# Nanobody variants against a strand-rich surface of P30636

The surface covered by this nanobody was a patch of short β-strands and adjoining loops on the protein with UniProt accession P30636. It offered exposed backbone for hydrogen bonding, acidic side chains for charge pairing, and aromatic and aliphatic side chains to pack against.

Target sequence: MSKKLKPFEILEDSCASVCIWLNGEPTAISNRAENLWNKAKYRVATDGAVNEILKRKSFVEWPHIICGDFDSINKQIDTKNAKVVHLPDQDYTDLSKSVQWCLEQKTLTSWEFENIVVLGGLNGRFDHTMSTLSSLIRFVDSQTPVIVLDSRNLVLAVPTGDSNLDVNLEMTTKMCGIIPIVQKETIVSSIGLKYEMENLALEFGKLISTSNEVTTSQVFLKSSSSLIFSIELENWVYKLDSL

Starting nanobody, 120 residues: EVQLVESGGGLVQPGRSLTLSCAASGFTFSDYYYGWYRQAPGKQRELVAAITEDGKLYWDSVRGRFTISRDNAKNSIYLQMNSLRPEDTALYYCARYTGSAWASEGFDYWGQGTQVTVSS

Residues are numbered sequentially along each chain, without an antibody numbering scheme. All structures and changes in binding were computed; none was measured.

In the starting model, the binder's CDR2 and the framework just beyond it ran alongside the target chain. Binder residues K56, Y58 and D60 made backbone-to-backbone hydrogen bonds with target E198, E196 and K194, respectively. The binder's L47, L57 and W59 gathered around target Y195, and its R63 formed salt bridges with target E196 and E198. From CDR3, Y97 and S104 reached target L207 and I208.

Each trial was compared with the working design, the best variant up to that point, beginning with the starting nanobody.

## CDR2 along the target strand

Trial 1 tested L57Y and gave a large predicted loss in binding. The CDR2 leucine had packed against target Y195 and L200, and with tyrosine in its place the binder could no longer be positioned with confidence. A longer, rigid ring ending in a hydroxyl may have been a poor fit for a nonpolar space that suited a branched aliphatic chain.

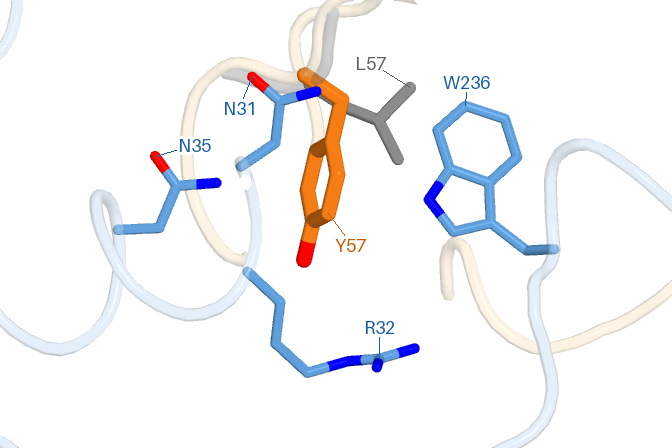
L57Y is shown with the old binder overlaid on the new pose, the old side chain in gray, the new one in orange, and target N31, R32, N35 and W236 in blue. Throughout, dashed lines are the polar contacts of just the one model drawn; some don't hold up in repeat predictions, and the text doesn't count them.

Trial 2 combined G55W+A101E, and the predicted loss was large. Binder G55 in CDR2 had only grazed target E198, N199 and L200, while A101 in CDR3 had brushed target G205 and K206. The variant had no reliable binding pose. Tryptophan could have crowded the strand or restricted a backbone that needed glycine's flexibility, and glutamate added a charge at the rim of the interface, but their effects could not be separated.

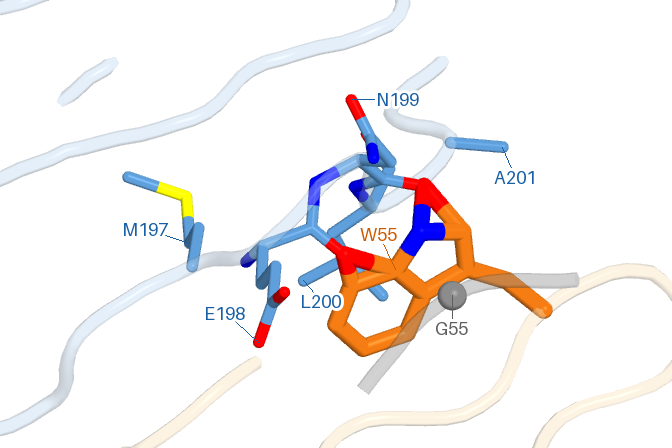
Binder mutation G55W is shown with target M197, E198, N199, L200 and A201.

A large predicted loss also followed K56Q in trial 3. This CDR2 lysine had been hydrogen-bonded to target E198 through its backbone. Glutamine could in principle make the same bond, so that contact did not explain why the binder's placement became uncertain. Removing a positive charge near an acidic stretch of the target was one possible cause.

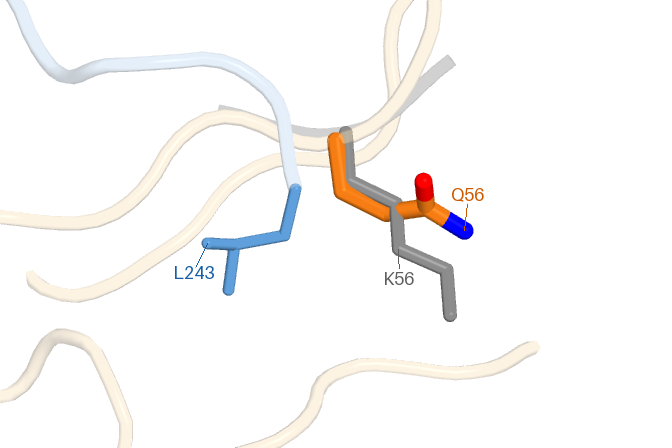
Binder mutation K56Q appears with target L243, with the old binder laid over the new pose.

In trial 4, L57H produced a large predicted loss. The leucine's packing against target Y195 and L200 gave way to a complex too uncertain to interpret. Histidine is smaller than tyrosine, yet both are flat and more polar than leucine. Their shared outcome suggested that shape and nonpolar character mattered here, beyond size alone.

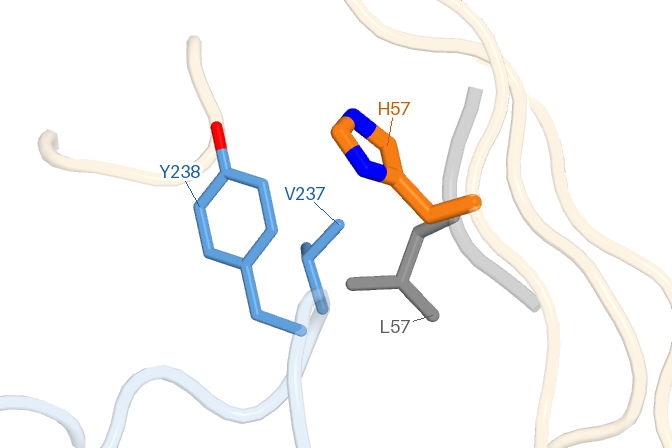
Binder mutation L57H is drawn with target V237 and Y238, with the old binder superimposed on the new pose.

Trial 5 introduced Y58W, with a large predicted loss. The CDR2 tyrosine had paired its backbone with target E196 and rested against target E198, whereas the tryptophan variant found no dependable orientation. The broader indole ring may have been unable to lie against the strand while preserving the backbone pairing. The starting nanobody remained the working design.

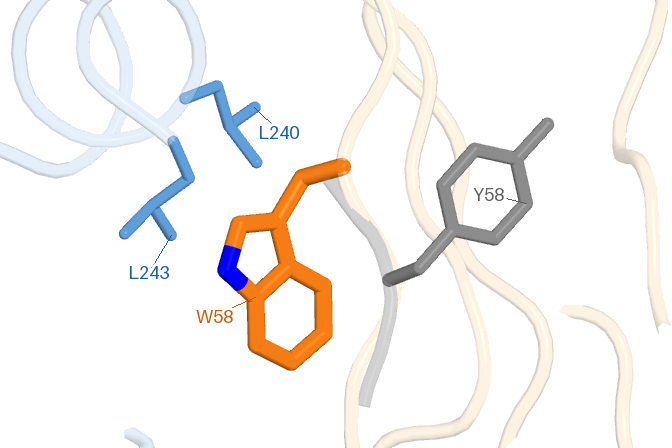
Binder mutation Y58W is shown with target L240 and L243, with the old binder overlaid on the new pose.

## CDR3 and CDR2 around target Y195

Trial 6 made A101V+A103V in CDR3 and yielded a predicted gain. Binder A101 had made only glancing contact with target G205 and K206, and A103 had had no consistent partner. Afterwards, V101 packed against target I208, and V103 against target Y195 and S211. Valine adds a compact nonpolar branch, which plausibly helped the loop meet hydrophobic surface beyond alanine's reach. Neither mutation was tested alone, and both entered the working design.

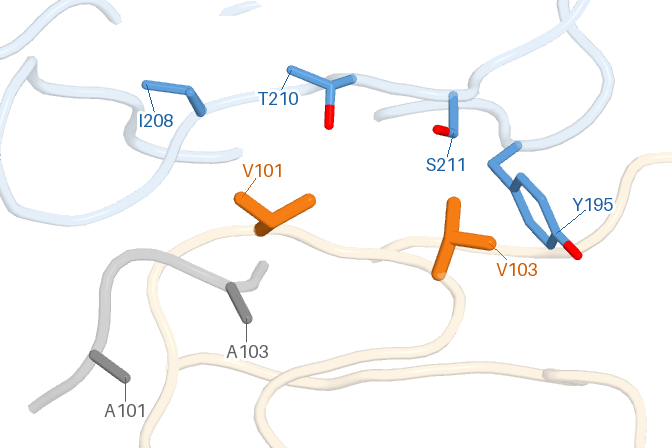
Binder mutations A101V+A103V appear with target Y195, I208, T210 and S211, with the old binder laid over the new pose.

For Y58H+V103A, in trial 7, the result was a large predicted loss. The pair replaced the CDR2 tyrosine that lay along target E196 and E198 and shortened the CDR3 valine that met target Y195 and S211. No trustworthy pose emerged. Because the starting nanobody had formed an interface with alanine at 103, Y58H was the likelier cause, although this trial did not isolate it.

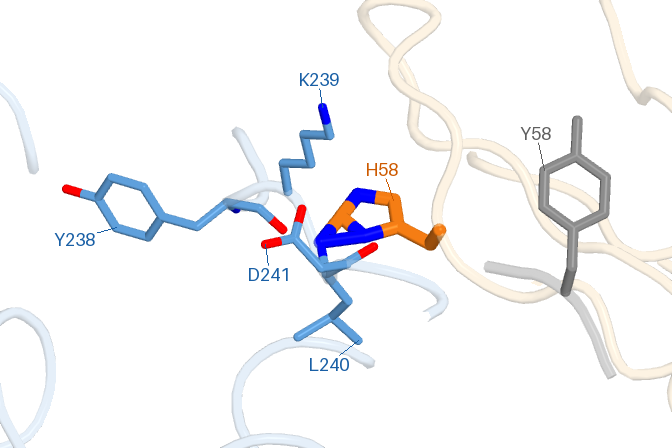
Binder mutation Y58H is drawn with target Y238, K239, L240 and D241, with the old binder superimposed on the new pose.

## CDR2 beside target L200 and A201

T52W, in trial 8, brought a predicted gain. Threonine at this CDR2 position had packed against target L200, and tryptophan kept that contact while extending to target L207. Spanning these leucines with a broad ring was a plausible source of the benefit. Elsewhere, binder W102 gained a hydrogen bond to the backbone of target T210. The binder also gave up R63's hydrogen bond to the target S190 backbone, Y97's packing with target L207 and V101's with target I208. The working design now carried T52W+A101V+A103V.

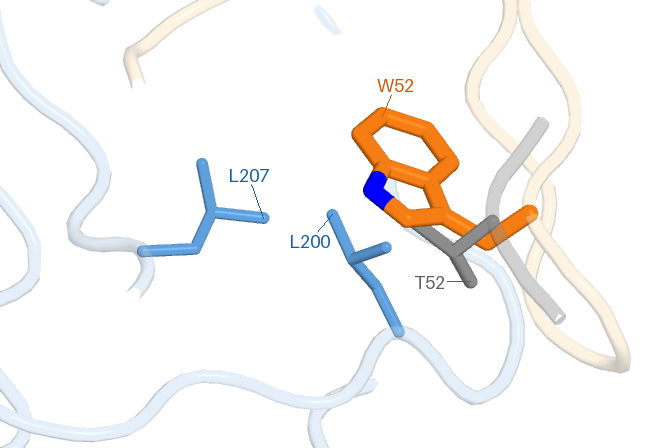
Binder mutation T52W is shown with target L200 and L207.

Trial 9 tested D54Q and returned a predicted loss. The CDR2 aspartate had made no lasting contact with the target. Glutamine packed against target I187 and A201, hydrogen-bonded to the backbone of N199, and paired its own backbone with A201. Binder G55 and V101 gained backbone bonds to target N199 and I208, respectively, and V101 packed against I208 again.

Against these additions, binder R63 lost its salt bridge with target E196, Y58 its packing with target E198, and W59 its packing with target K194. The new contacts apparently did not compensate for disturbing the established ones.

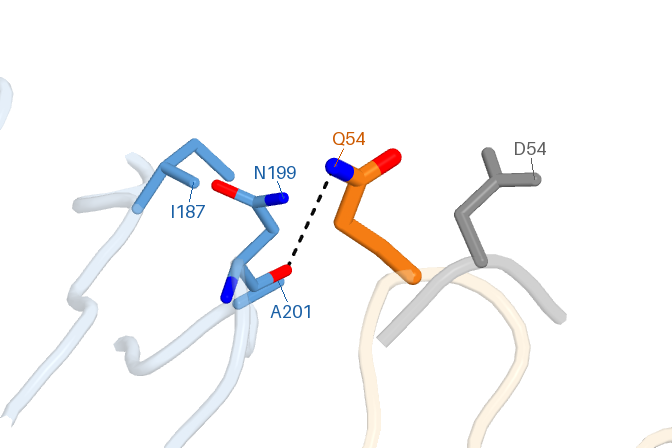
Binder mutation D54Q appears with target I187, N199 and A201.

With D54R in trial 10, predicted binding was essentially unchanged. Unlike aspartate, arginine formed a salt bridge with target E185, packed against target I187 and A201, and made a backbone bond with A201. Binder G55 and R63 gained hydrogen bonds to the backbones of target N199 and S190, and binder W102 packed against target T210. The cost of ordering and desolvating a long, charged side chain may have offset these additions. The working design kept D54.

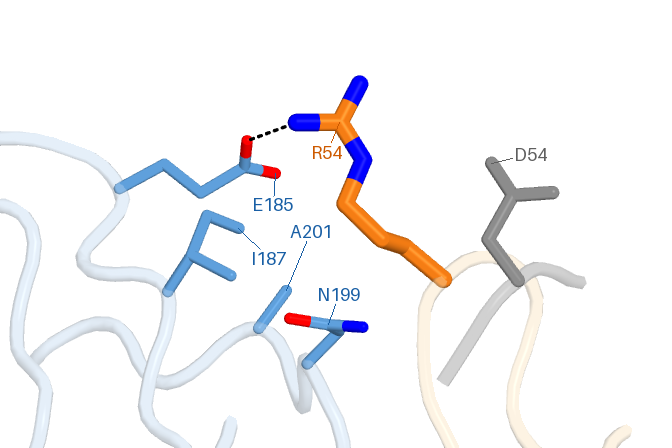
Binder mutation D54R is drawn with target E185, I187, N199 and A201.

## CDR3 over target K206 to T210

Trial 11 introduced S100E, at a slight predicted loss. Both serine and glutamate at this CDR3 position only skimmed target K206 and L207, and the added charge formed no salt bridge with the lysine. Binder D60 gained packing with target E196 and a hydrogen bond to target T215, and binder R63 recovered its bond to the target S190 backbone. However, the binder's Y58 and W102 stopped packing against target E198 and L207, respectively, which may have tipped the balance.

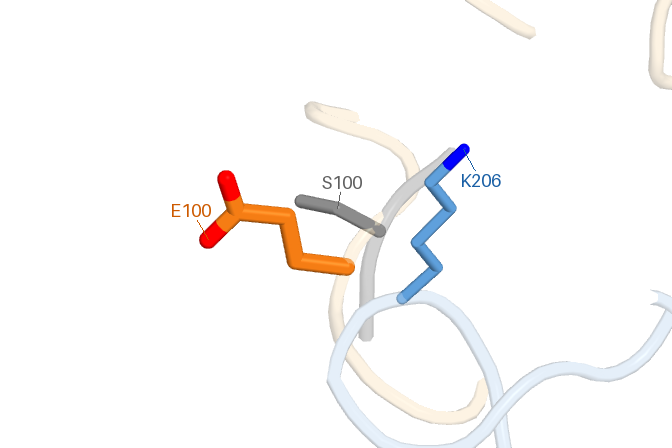
Binder mutation S100E is shown with target K206.

A predicted loss came from Y97F+W102L in trial 12. In CDR3, W102 had spread across target Y195, M197, L207, I208 and S209 and hydrogen-bonded to the T210 backbone. Leucine retained only the packing with L207 and S209. Binder Y97 had lightly touched target L207, whereas F97 had no persistent contact.

New contacts from binder L57 to target L200, and from binder R63 to target S190 and E198, did not make up the difference. The smaller footprint at 102 seemed the likelier explanation, but removal of the hydroxyl at 97 could have contributed. Neither mutation was kept.

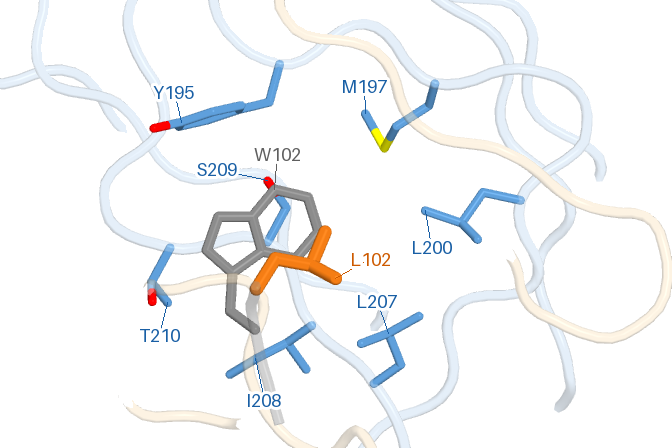
Binder mutation W102L appears with target Y195, M197, L200 and L207 through T210.

## The CDR2 turn near target A201

Trial 13 tested D54W and gave a large predicted loss. Although the binder's aspartate had not steadily engaged the target, replacing it with tryptophan left the complex without a well-defined arrangement. Flexible glutamine and arginine had both been accommodated here, though without benefit, so the rigid bulk of the indole was a plausible problem.

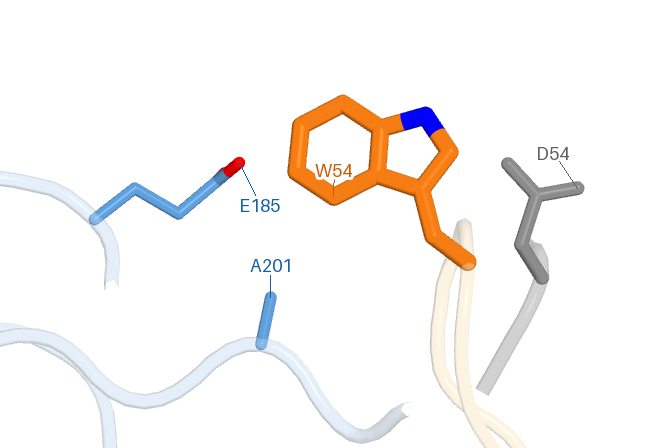
Binder mutation D54W is drawn with target E185 and A201.

In trial 14, W52Q gave a slight predicted gain. Tryptophan had lain against target L200 and L207. Glutamine kept L200, exchanged L207 for target A201, and hydrogen-bonded to the A201 backbone, while binder L57 regained its packing with target L200. Both replacements at 52 had outranked threonine, suggesting that a longer reach helped, whether toward another nonpolar side chain or toward exposed backbone. Q52 was carried forward.

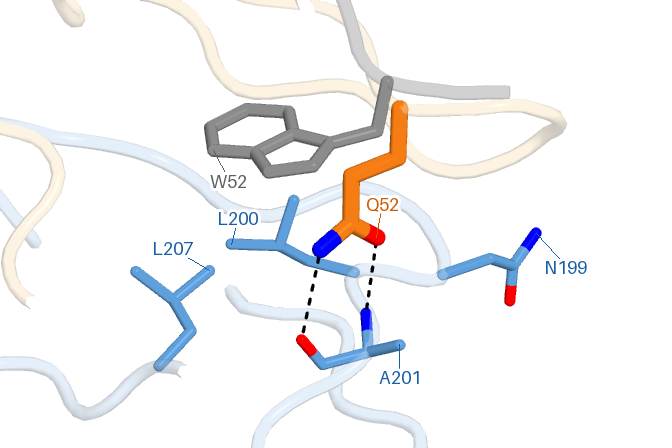
Binder mutation W52Q is shown with target N199, L200, A201 and L207.

## The interface as a whole

The best design overall differed from the start by T52Q+A101V+A103V. It showed a large predicted gain over the starting nanobody, and its interface was modelled with confidence.

Final sequence: EVQLVESGGGLVQPGRSLTLSCAASGFTFSDYYYGWYRQAPGKQRELVAAIQEDGKLYWDSVRGRFTISRDNAKNSIYLQMNSLRPEDTALYYCARYTGSVWVSEGFDYWGQGTQVTVSS

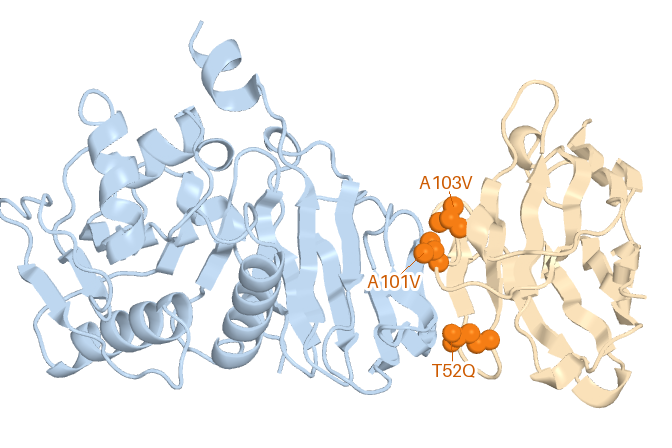
The whole final complex is shown with the target in pale blue, the binder in pale orange, and the side chains that differ from the start as orange spheres.

The predictions favored a binder that paired with the target's backbone and supported that pairing with well-fitted side chains. Binder K56, Y58 and D60 bonded along target E198, E196 and K194, and in the final model binder S100 paired with target I208. The binder's hydrophobic L47, L57 and W59 surrounded target Y195, its positive R63 met target E196 and E198, and its large aromatic W102 covered target L200 and L207.

At binder position 52, the preference was for a side chain longer than threonine, with hydrogen-bonding glutamine slightly ahead of tryptophan. Valines at 101 and 103 were favored as a pair, although neither was among the final design's main contacts, so their role there may have been indirect.

The predictions argued against polar rings in place of binder L57, tryptophan at 54 or 58, and glutamine in place of K56. Glutamine at 54 was also disfavored, as was glutamate at 100 to a slight degree. Evidence from paired mutations, which was less direct, supported keeping G55 small and W102 large. Overall, the favored binder extended its reach around target L200 while preserving the backbone pairing, packing and salt bridges along target K194 to E198.